Q: The target is a DUF5069 domain-containing protein from bacteria. Its sequence is: MKNVGLRSPSEQVGGFVYFGRMVDQMRAHASGQLPPDYQANLGKGLDELCVNFLGVSYNLVVQYVSEGLSDEAILQSCFGMGHRPSEAEIYNLHVERIHA
The binder is a nanobody, numbered straight along its chain like the target. Its starting sequence is: QVQLQESGGGSVQAGGSLRLSCVASGSTFSDYEMDWYRQAPGKQRELVAGINTDGRTNYGDFVKGRFTISRDNAKNTVYLQMDSLKPEDTAVYYCAAIYETPGGGFTLYWGHGTQVTVSS

Co-folded model of the target and the binder:
């Protein structure tokens, strides 16, 4: 479990915690390397909070991953389609993980 | 359950250095990701640095190479070496411990915080 190769939820992409972890899970799933218990949780919990902050659907992000985009390119595409979170919204994502 | 206690805060002049420590008790320390957060008056808490169970580190953009996180699993301690301190670094610094549960869930524990004050 600890050696799944996924980034920590605290690692940032473009100043956003968790986004990199979510994308790692998507990439691992696409390559058949995501364990079943992780698969059961895809799109739920913090994944759902993350995409709601960005104003996009989970499956849209999966589509960007399937297109081979980099982390930053995916994030910028989400900003174009959805919502650029404020610092306050980013802090609330941190707090929910902290108190969960 | 893990309990966290920070130390090493204090007052320094701009350009100075401080080393923060956070001692963990009550659990197997090597299983936790350890983070430092900070919160200045009137501002929201923000990530300063994190160190994974395998030793990989990450830093907030504002750090710009001035701070270094490290851990000593034998001492159940995480450190934050802060160099080239600026007045804007003035904040309460919090230690946090993160445990990943099966299936990608997380449990997070906070320390009590230690004050860092940087005067010009």
């Amino acid at each position: 479990m600890k050696n799944v190769g996924l980034r920590s939820p605290s690692e940032q992409v473009g100043g956003f915690v968790y986004f990199g972890r979510m994308v790692d899970q998507m990439r691992a799933h696409a390559s058949g390397q995501l364990p079943p218990d992780y698969q059961a949780n895809l799109g739920k919990g913090l994944d759902e909070l993350c995409v709601n902050f960005l104003g996009v659907s989970y499956n849209l992000v999966v589509q960007y991953v399937s297109e081979g985009l980099s982390d930053e390119a995916i994030l910028q595409s989400c900003f174009g389609m959805g919502h650029r979170p404020s610092e306050a919204e980013i802090y609330n994502l941190h707090v929910e993980r902290i108190h969960a | 359950q893990v309990q966290l206690q920070e130390s090493g805060g204090g007052s320094v002049q701009a350009g100075g250095s401080l080393r923060l420590s956070c001692v963990a008790s009550g659990s197997t320390f090597s299983d936790y990701e350890m983070d430092w957060y900070r919160q200045a008056p009137g501002k929201q808490r923000e990530l300063v640095a994190g160190i994974n169970t395998d030793g990989r580190t990450n830093y907030g953009d504002f750090v710009k190479g001035r701070f270094t996180i490290s851990r000593d699993n034998a001492k159940n301690t995480v450190y934050l070496q802060m160099d080239s301190l600026k007045p804007e670094d003035t904040a309460v610094y919090y230690c946090a411990a993160i445990y990943e549960t099966p299936g990608g869930g997380f449990t997070l524990y906070w320390g009590h915080g230690t004050q860092v004050t940087v005067s010009s």
Every structure and every effect on binding discussed here is a computed estimate from a prediction model; nothing has been measured. What would you expect if asparagine 58 to aspartate were applied to the binder? Asn58 sits in CDR2 and rests against the target's Glu11.

A: Expect weaker binding, probably. The model doesn't settle where Asp58 goes, but a likely reason is charge: an acid is placed beside the target's own acid, Glu11. The starting design remains the best so far.

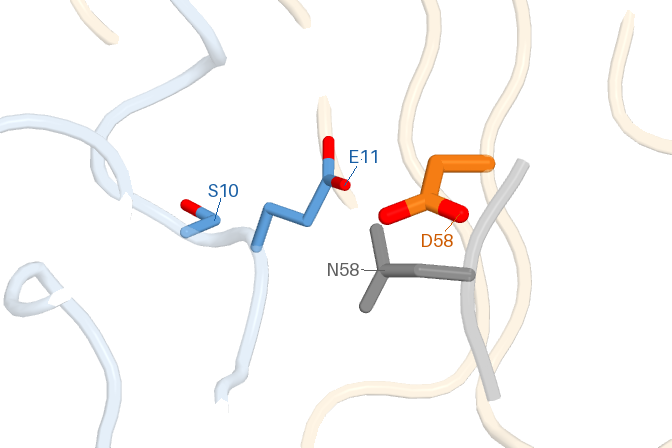
Asparagine 58 to aspartate, with the old side chain in gray, the new one in orange and the target's Ser10 and Glu11 in blue. Dashes in these pictures mark polar contacts in a single prediction; the discussion ignores those that don't recur across predictions.

Q: Does combining aspartate 35 to glutamate, glycine 103 to asparagine and leucine 108 to lysine impair binding? Asp35, in CDR1, hydrogen-bonds to the target's Ser10. In CDR3, Gly103 makes backbone hydrogen bonds to the target's Asp37 and Asn41, and Leu108 lies against its Ile98.

A: Yes, predicted binding is impaired, and the candidate is dropped. None of the three new side chains is placed reliably. One plausible problem is that Lys108 swaps a greasy contact for a positive charge, but the three substitutions came together, so the blame can't be divided.

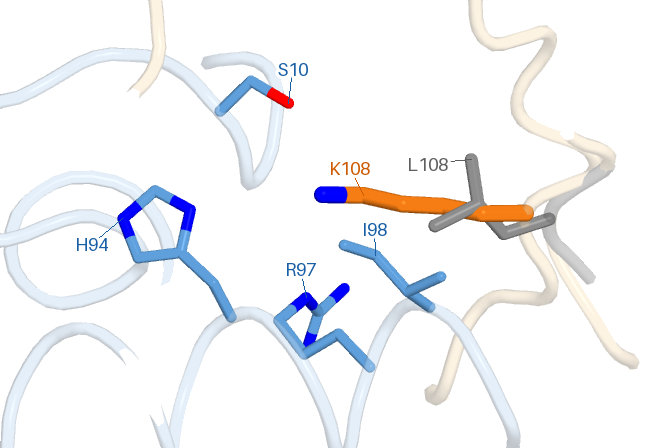
Leucine 108 to lysine, laid onto the earlier design's pose, near the target's Ser10, His94, Arg97 and Ile98.

Q: Does the candidate with aspartate 35 to tyrosine, and nothing else, retain less affinity for the target than the best design so far? The residue at stake is again the CDR1 aspartate that hydrogen-bonds to the target's Ser10.

A: Yes, it is predicted to retain less, so Asp35 stays. Tyrosine can still form hydrogen bonds, but it is much bulkier and carries no negative charge. Either difference could explain the loss; the new contacts are too uncertain to say which.

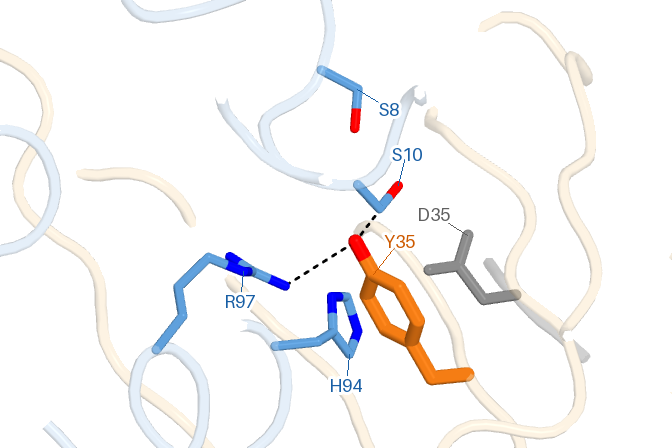
Aspartate 35 to tyrosine, with the target's Ser8, Ser10, His94 and Arg97.

Q: Is a candidate with aspartate 31 to glycine, phenylalanine 106 to tyrosine and leucine 108 to proline going to bind the target worse? Asp31, in CDR1, forms a salt bridge with the target's Lys2. In CDR3, Phe106 contacts the target's Pro9 and Leu46, and Leu108 contacts Ile98.

A: Yes, worse, according to the prediction, and the best design is unchanged. Glycine has no side chain, so it can't replace the salt bridge to Lys2. That may contribute, though the other two substitutions could matter as much, and their new contacts are unclear.

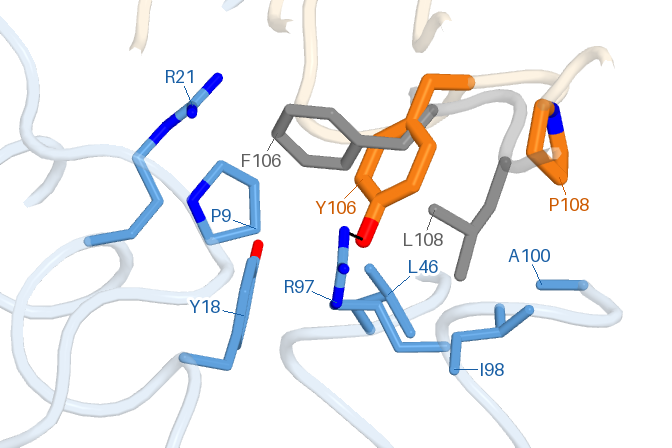
Phenylalanine 106 to tyrosine and leucine 108 to proline, with the target's Pro9, Tyr18, Arg21, Leu46, Arg97, Ile98 and Ala100.

Q: After phenylalanine 29 to glycine, aspartate 31 to leucine and asparagine 58 to arginine, does predicted binding go down? Phe29, in CDR1, has no steady contact with the target. Asp31 pairs with the target's Lys2, and Asn58 rests against Glu11.

A: Yes, it is expected to go down, and none of the three is kept. Arg58 might have been expected to pair with the acidic Glu11, but the model gives no dependable placement for it. Uncharged Leu31 can't keep the salt bridge to Lys2, which is one possible cause among three substitutions.

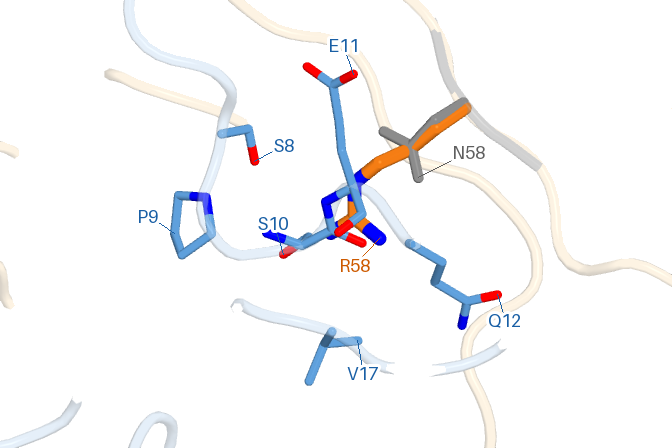
Asparagine 58 to arginine, laid onto the earlier design's pose, with the target's Ser8, Pro9, Ser10, Glu11, Gln12 and Val17.

Q: What would you expect from phenylalanine 106 to leucine alone? This CDR3 ring lies against the target's Pro9 and Leu46.

A: Expect roughly unchanged binding. With no gain predicted, Phe106 stays in the best design. Leucine is also hydrophobic, which may be enough for this greasy patch, although its exact contacts are not resolved.

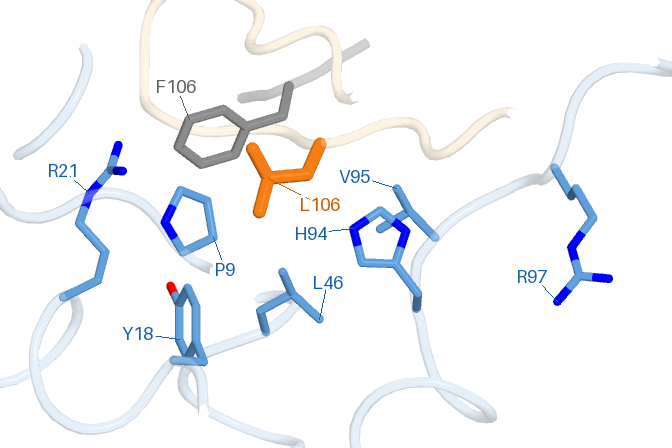
Phenylalanine 106 to leucine, with the target's Pro9, Tyr18, Arg21, Leu46, His94, Val95 and Arg97.

Q: Does the combination of aspartate 31 to leucine, asparagine 58 to valine and glycine 103 to proline impair binding? The old residues touch the target's Lys2, Glu11, and the Asp37 and Asn41 pair, respectively.

A: Yes, binding is predicted to suffer, and the candidate is set aside. Leu31 again gives up the charge facing Lys2, and proline is a rigid replacement for a flexible glycine. Either may hurt, but the new contacts are uncertain and the effects can't be separated.

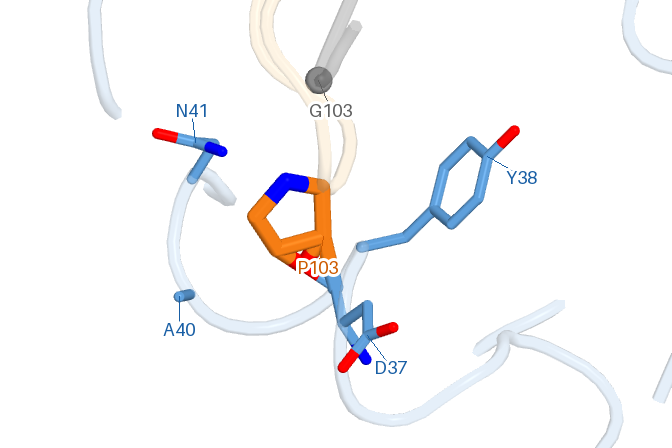
Glycine 103 to proline, with the target's Asp37, Tyr38, Ala40 and Asn41.

Q: Does glycine 103 to asparagine, now tried by itself, leave the candidate with less affinity than the best design so far? Gly103 reaches the target's Asp37 and Asn41 through its backbone.

A: Yes, less affinity is predicted, so Gly103 stays. This substitution was part of the earlier losing trio, and here it is unfavorable unaided. Any side chain adds bulk where glycine has none, which probably disturbs the close backbone contact, though the model doesn't show how.

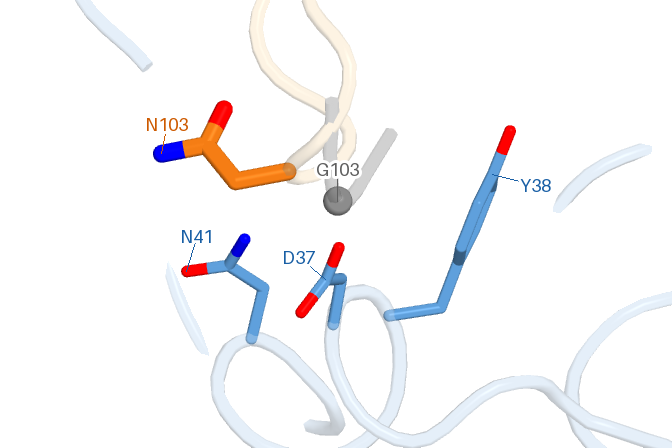
Glycine 103 to asparagine, with the target's Asp37, Tyr38 and Asn41.

Q: Is the candidate with asparagine 58 to histidine going to bind worse? In CDR2, Asn58 has only its contact with the target's Glu11.

A: No, far better, by the model's estimate. His58 keeps the contact with Glu11 and adds a hydrogen bond to the target's Ser10. A polar ring larger than asparagine, without aspartate's negative charge, seems to suit this spot. Histidine 58 is carried forward in the new best design.

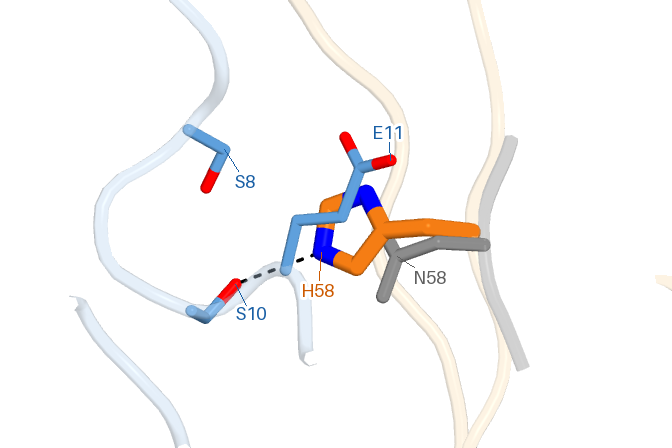
Asparagine 58 to histidine, with the target's Ser8, Ser10 and Glu11.

Q: With His58 in place, does predicted binding go down after glutamate 100 to aspartate? Glu100, in CDR3, forms a salt bridge with the target's Arg21 and a hydrogen bond to its Tyr38.

A: Yes, it is predicted to go down, and Glu100 is retained. Asp100 keeps the salt bridge but loses the bond to Tyr38, perhaps because its side chain is shorter. The pose also shifts: Gly103 loses its backbone bond to the target's Asp37, and Phe106 its contact with Arg21. New contacts from Glu33 and Pro102 evidently don't compensate.

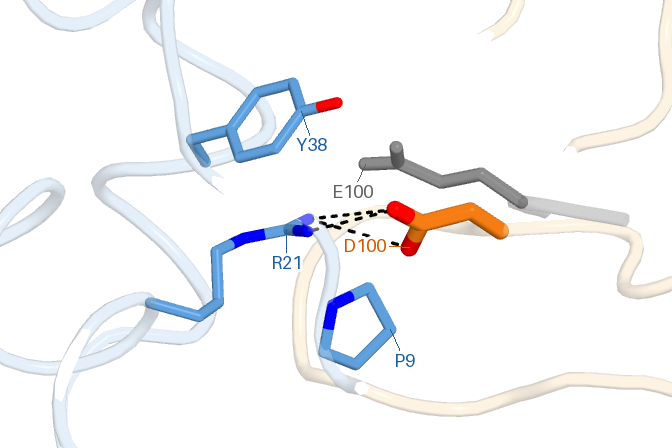
Glutamate 100 to aspartate, with the target's Pro9, Arg21 and Tyr38.

Q: What would you expect from threonine 101 to leucine, proline 102 to glycine and leucine 108 to valine, all in CDR3? Thr101 has no steady target contact, Pro102 lightly touches the target's Asp37, and Leu108 rests against Ile98.

A: Expect stronger binding, probably; all three join the best design. Gly102 gains a backbone hydrogen bond to the target's Asn41, while Leu101 and Val108 make only light contacts. The pose shifts, costing Gly103 its backbone bonds to Asp37 and Asn41, but the binder's Arg56 now bonds to the backbone of the target's Leu6. A more flexible loop may help, though no single substitution can claim the gain.

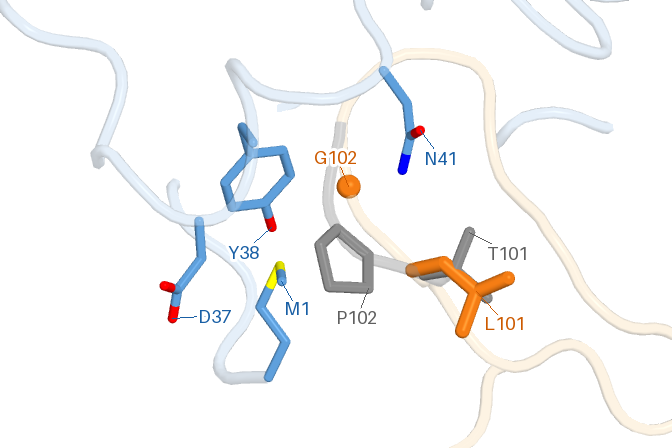
Proline 102 to glycine and threonine 101 to leucine, with the old binder laid onto the new pose, near the target's Met1, Asp37, Tyr38 and Asn41.

Q: Does glutamate 100 to aspartate impair binding in this new setting? Glu100 still pairs with the target's Arg21 and hydrogen-bonds to Tyr38.

A: No, it is now predicted to improve binding, and Asp100 is carried forward. It again keeps Arg21 and loses Tyr38, but this time Gly103 gains a backbone bond to Arg21 and Gly104 one to the target's Asp47. The same substitution looked unfavorable before the neighboring loop residues changed, so its value appears to depend on the loop around it.

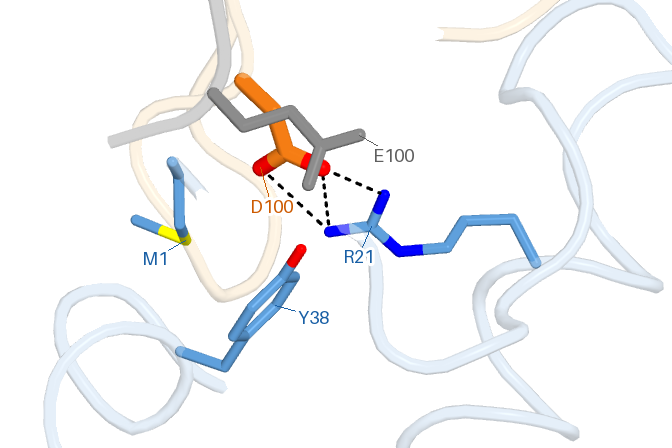
Glutamate 100 to aspartate in the revised loop, with the target's Met1, Arg21 and Tyr38.

Q: Does a candidate with aspartate 31 to glutamate, glutamate 33 to tyrosine and valine 108 to tryptophan retain less affinity than the best design so far? In CDR1, Asp31 now lightly touches the target's Met1, and Glu33 hydrogen-bonds to Ser8. In CDR3, Val108 has slight contact with the target's Ile98 and Ala100.

A: No, it is predicted to hold more, and all three are carried forward. Glu31 bonds to the backbone of Met1 and lies against Lys2. Tyr33 bonds to the target's Asn3 and Arg21 and also touches Ser8 and Pro9. Trp108 covers Arg97. Larger side chains probably gain by reaching more of the surface, but the three shares are unknown.

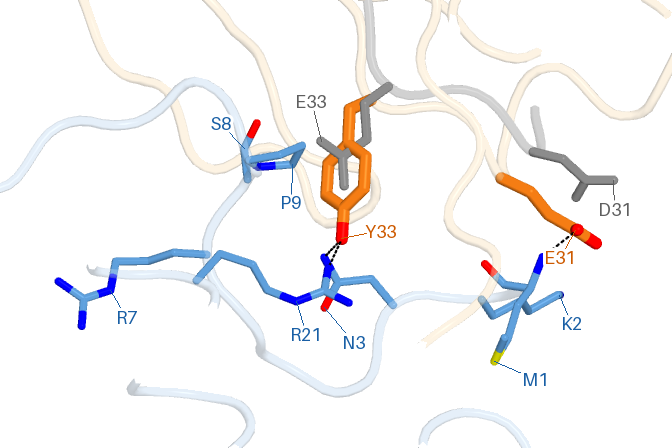
Glutamate 33 to tyrosine and aspartate 31 to glutamate, with the target's Met1, Lys2, Asn3, Arg7, Ser8, Pro9 and Arg21.

Q: Is a candidate with aspartate 35 to leucine, leucine 101 to methionine and glycine 104 to leucine going to bind worse? Asp35 bonds to the target's Ser10. The backbone of Leu101 bonds to Asn41, and that of Gly104 to Asn41, Leu46 and Asp47.

A: Yes, far worse, the model suggests, and the best design stands. The binder settles in a different pose, and all three positions lose their steady contacts. Leu35 can't make the side-chain hydrogen bond of Asp35, and Leu104 adds bulk where glycine had none; either could be responsible.

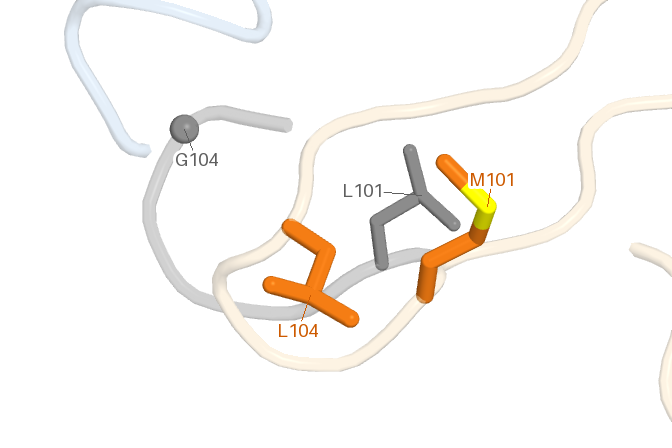
Glycine 104 to leucine and leucine 101 to methionine, with the old binder laid onto the new pose and no target residue close enough to be drawn.

Q: After aspartate 35 to serine, arginine 56 to phenylalanine and tryptophan 108 to leucine, does predicted binding go down? Asp35 bonds to the target's Ser10, Arg56 in CDR2 to the backbone of Gly5 and Leu6, and Trp108 covers Arg97.

A: Yes, it is expected to fall a long way, so all three old residues stay. Phe56 can't form the side-chain hydrogen bonds that Arg56 makes, a likely part of the loss. The new contacts are unresolved, and the shares of the other two remain open.

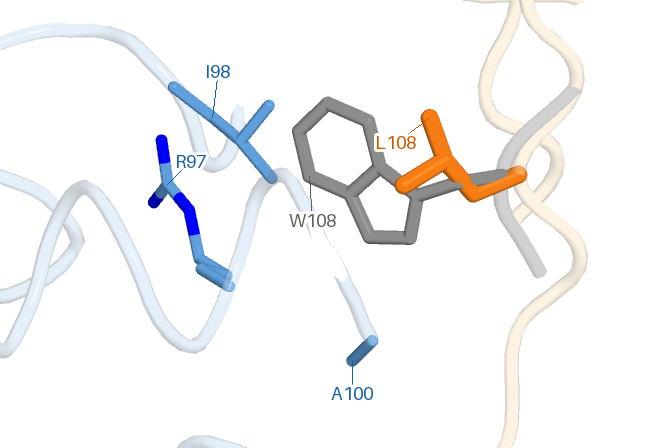
Tryptophan 108 to leucine, laid onto the earlier design's pose, with the target's Arg97, Ile98 and Ala100.

Q: What would you expect from tryptophan 108 to aspartate alone? Trp108 lies over the target's Arg97.

A: Expect roughly unchanged binding. Asp108 forms a salt bridge with Arg97, and His58 gains a hydrogen bond to the backbone of the target's Glu11. An opposite charge seems to serve Arg97 about as well as a broad aromatic ring. With no predicted advantage, Trp108 stays.

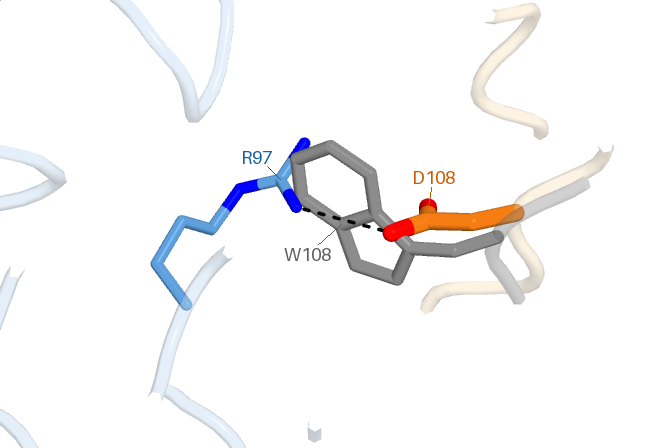
Tryptophan 108 to aspartate, with the target's Arg97.

Q: Which design finishes as the best, and what does it carry?

A: It is the candidate that brought in Glu31, Tyr33 and Trp108, on top of His58, Leu101, Gly102 and Asp100. It is predicted to bind far better than the starting design, though whether it binds at all is unknown. Its sequence is: QVQLQESGGGSVQAGGSLRLSCVASGSTFSEYYMDWYRQAPGKQRELVAGINTDGRTHYGDFVKGRFTISRDNAKNTVYLQMDSLKPEDTAVYYCAAIYDLGGGGFTWYWGHGTQVTVSS

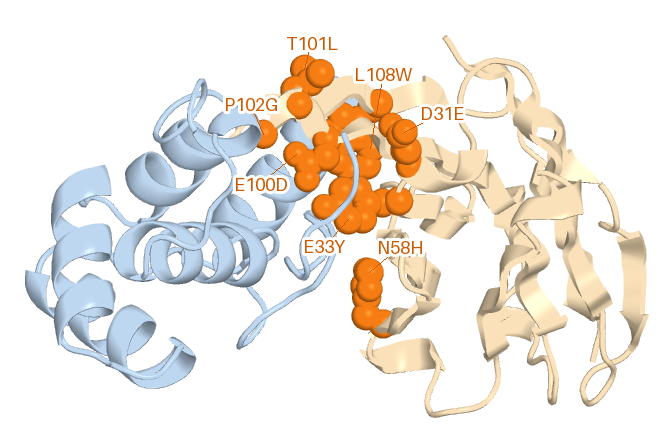
The whole final complex, with the target in pale blue, the binder in pale orange and the side chains that differ from the start as orange spheres.

Q: What, then, does this target want from a binder?

A: The predictions favor a polar ring at position 58, where histidine reaches the target's Ser10 and Glu11; this is the clearest single gain. Aspartate there is disfavored, while arginine and valine appeared only in weaker combinations.

They favor keeping Asp35 for Ser10. Tyrosine is unfavorable on its own, and glutamate, leucine and serine all came in losing groups. Arg56, which holds the backbone of Gly5 and Leu6, also looks worth keeping, on the evidence of one combination.

In CDR3, glycine is favored at 103, where asparagine alone weakens predicted binding, and probably at 104, where the backbone does the work. Position 100 calls for an acid facing the target's Arg21, with aspartate preferred only once Leu101, Gly102 and Val108 were in place. Position 106 accepts phenylalanine or leucine against a greasy patch. Position 108 does about equally well with tryptophan or aspartate, both of which engage Arg97.

Glu31 and Tyr33 suit the stretch from Met1 to Pro9, along with Arg21, but they arrived together with Trp108, so their separate worth is untested. At 31, glycine and leucine, which lack a charge to face Lys2, appeared only in weaker candidates.

The broad advice is to match the target's basic residues with acids or aromatic rings, keep negative charge away from Glu11, leave the glycines at 103 and 104 bare, and retest a rejected substitution when its neighbors change.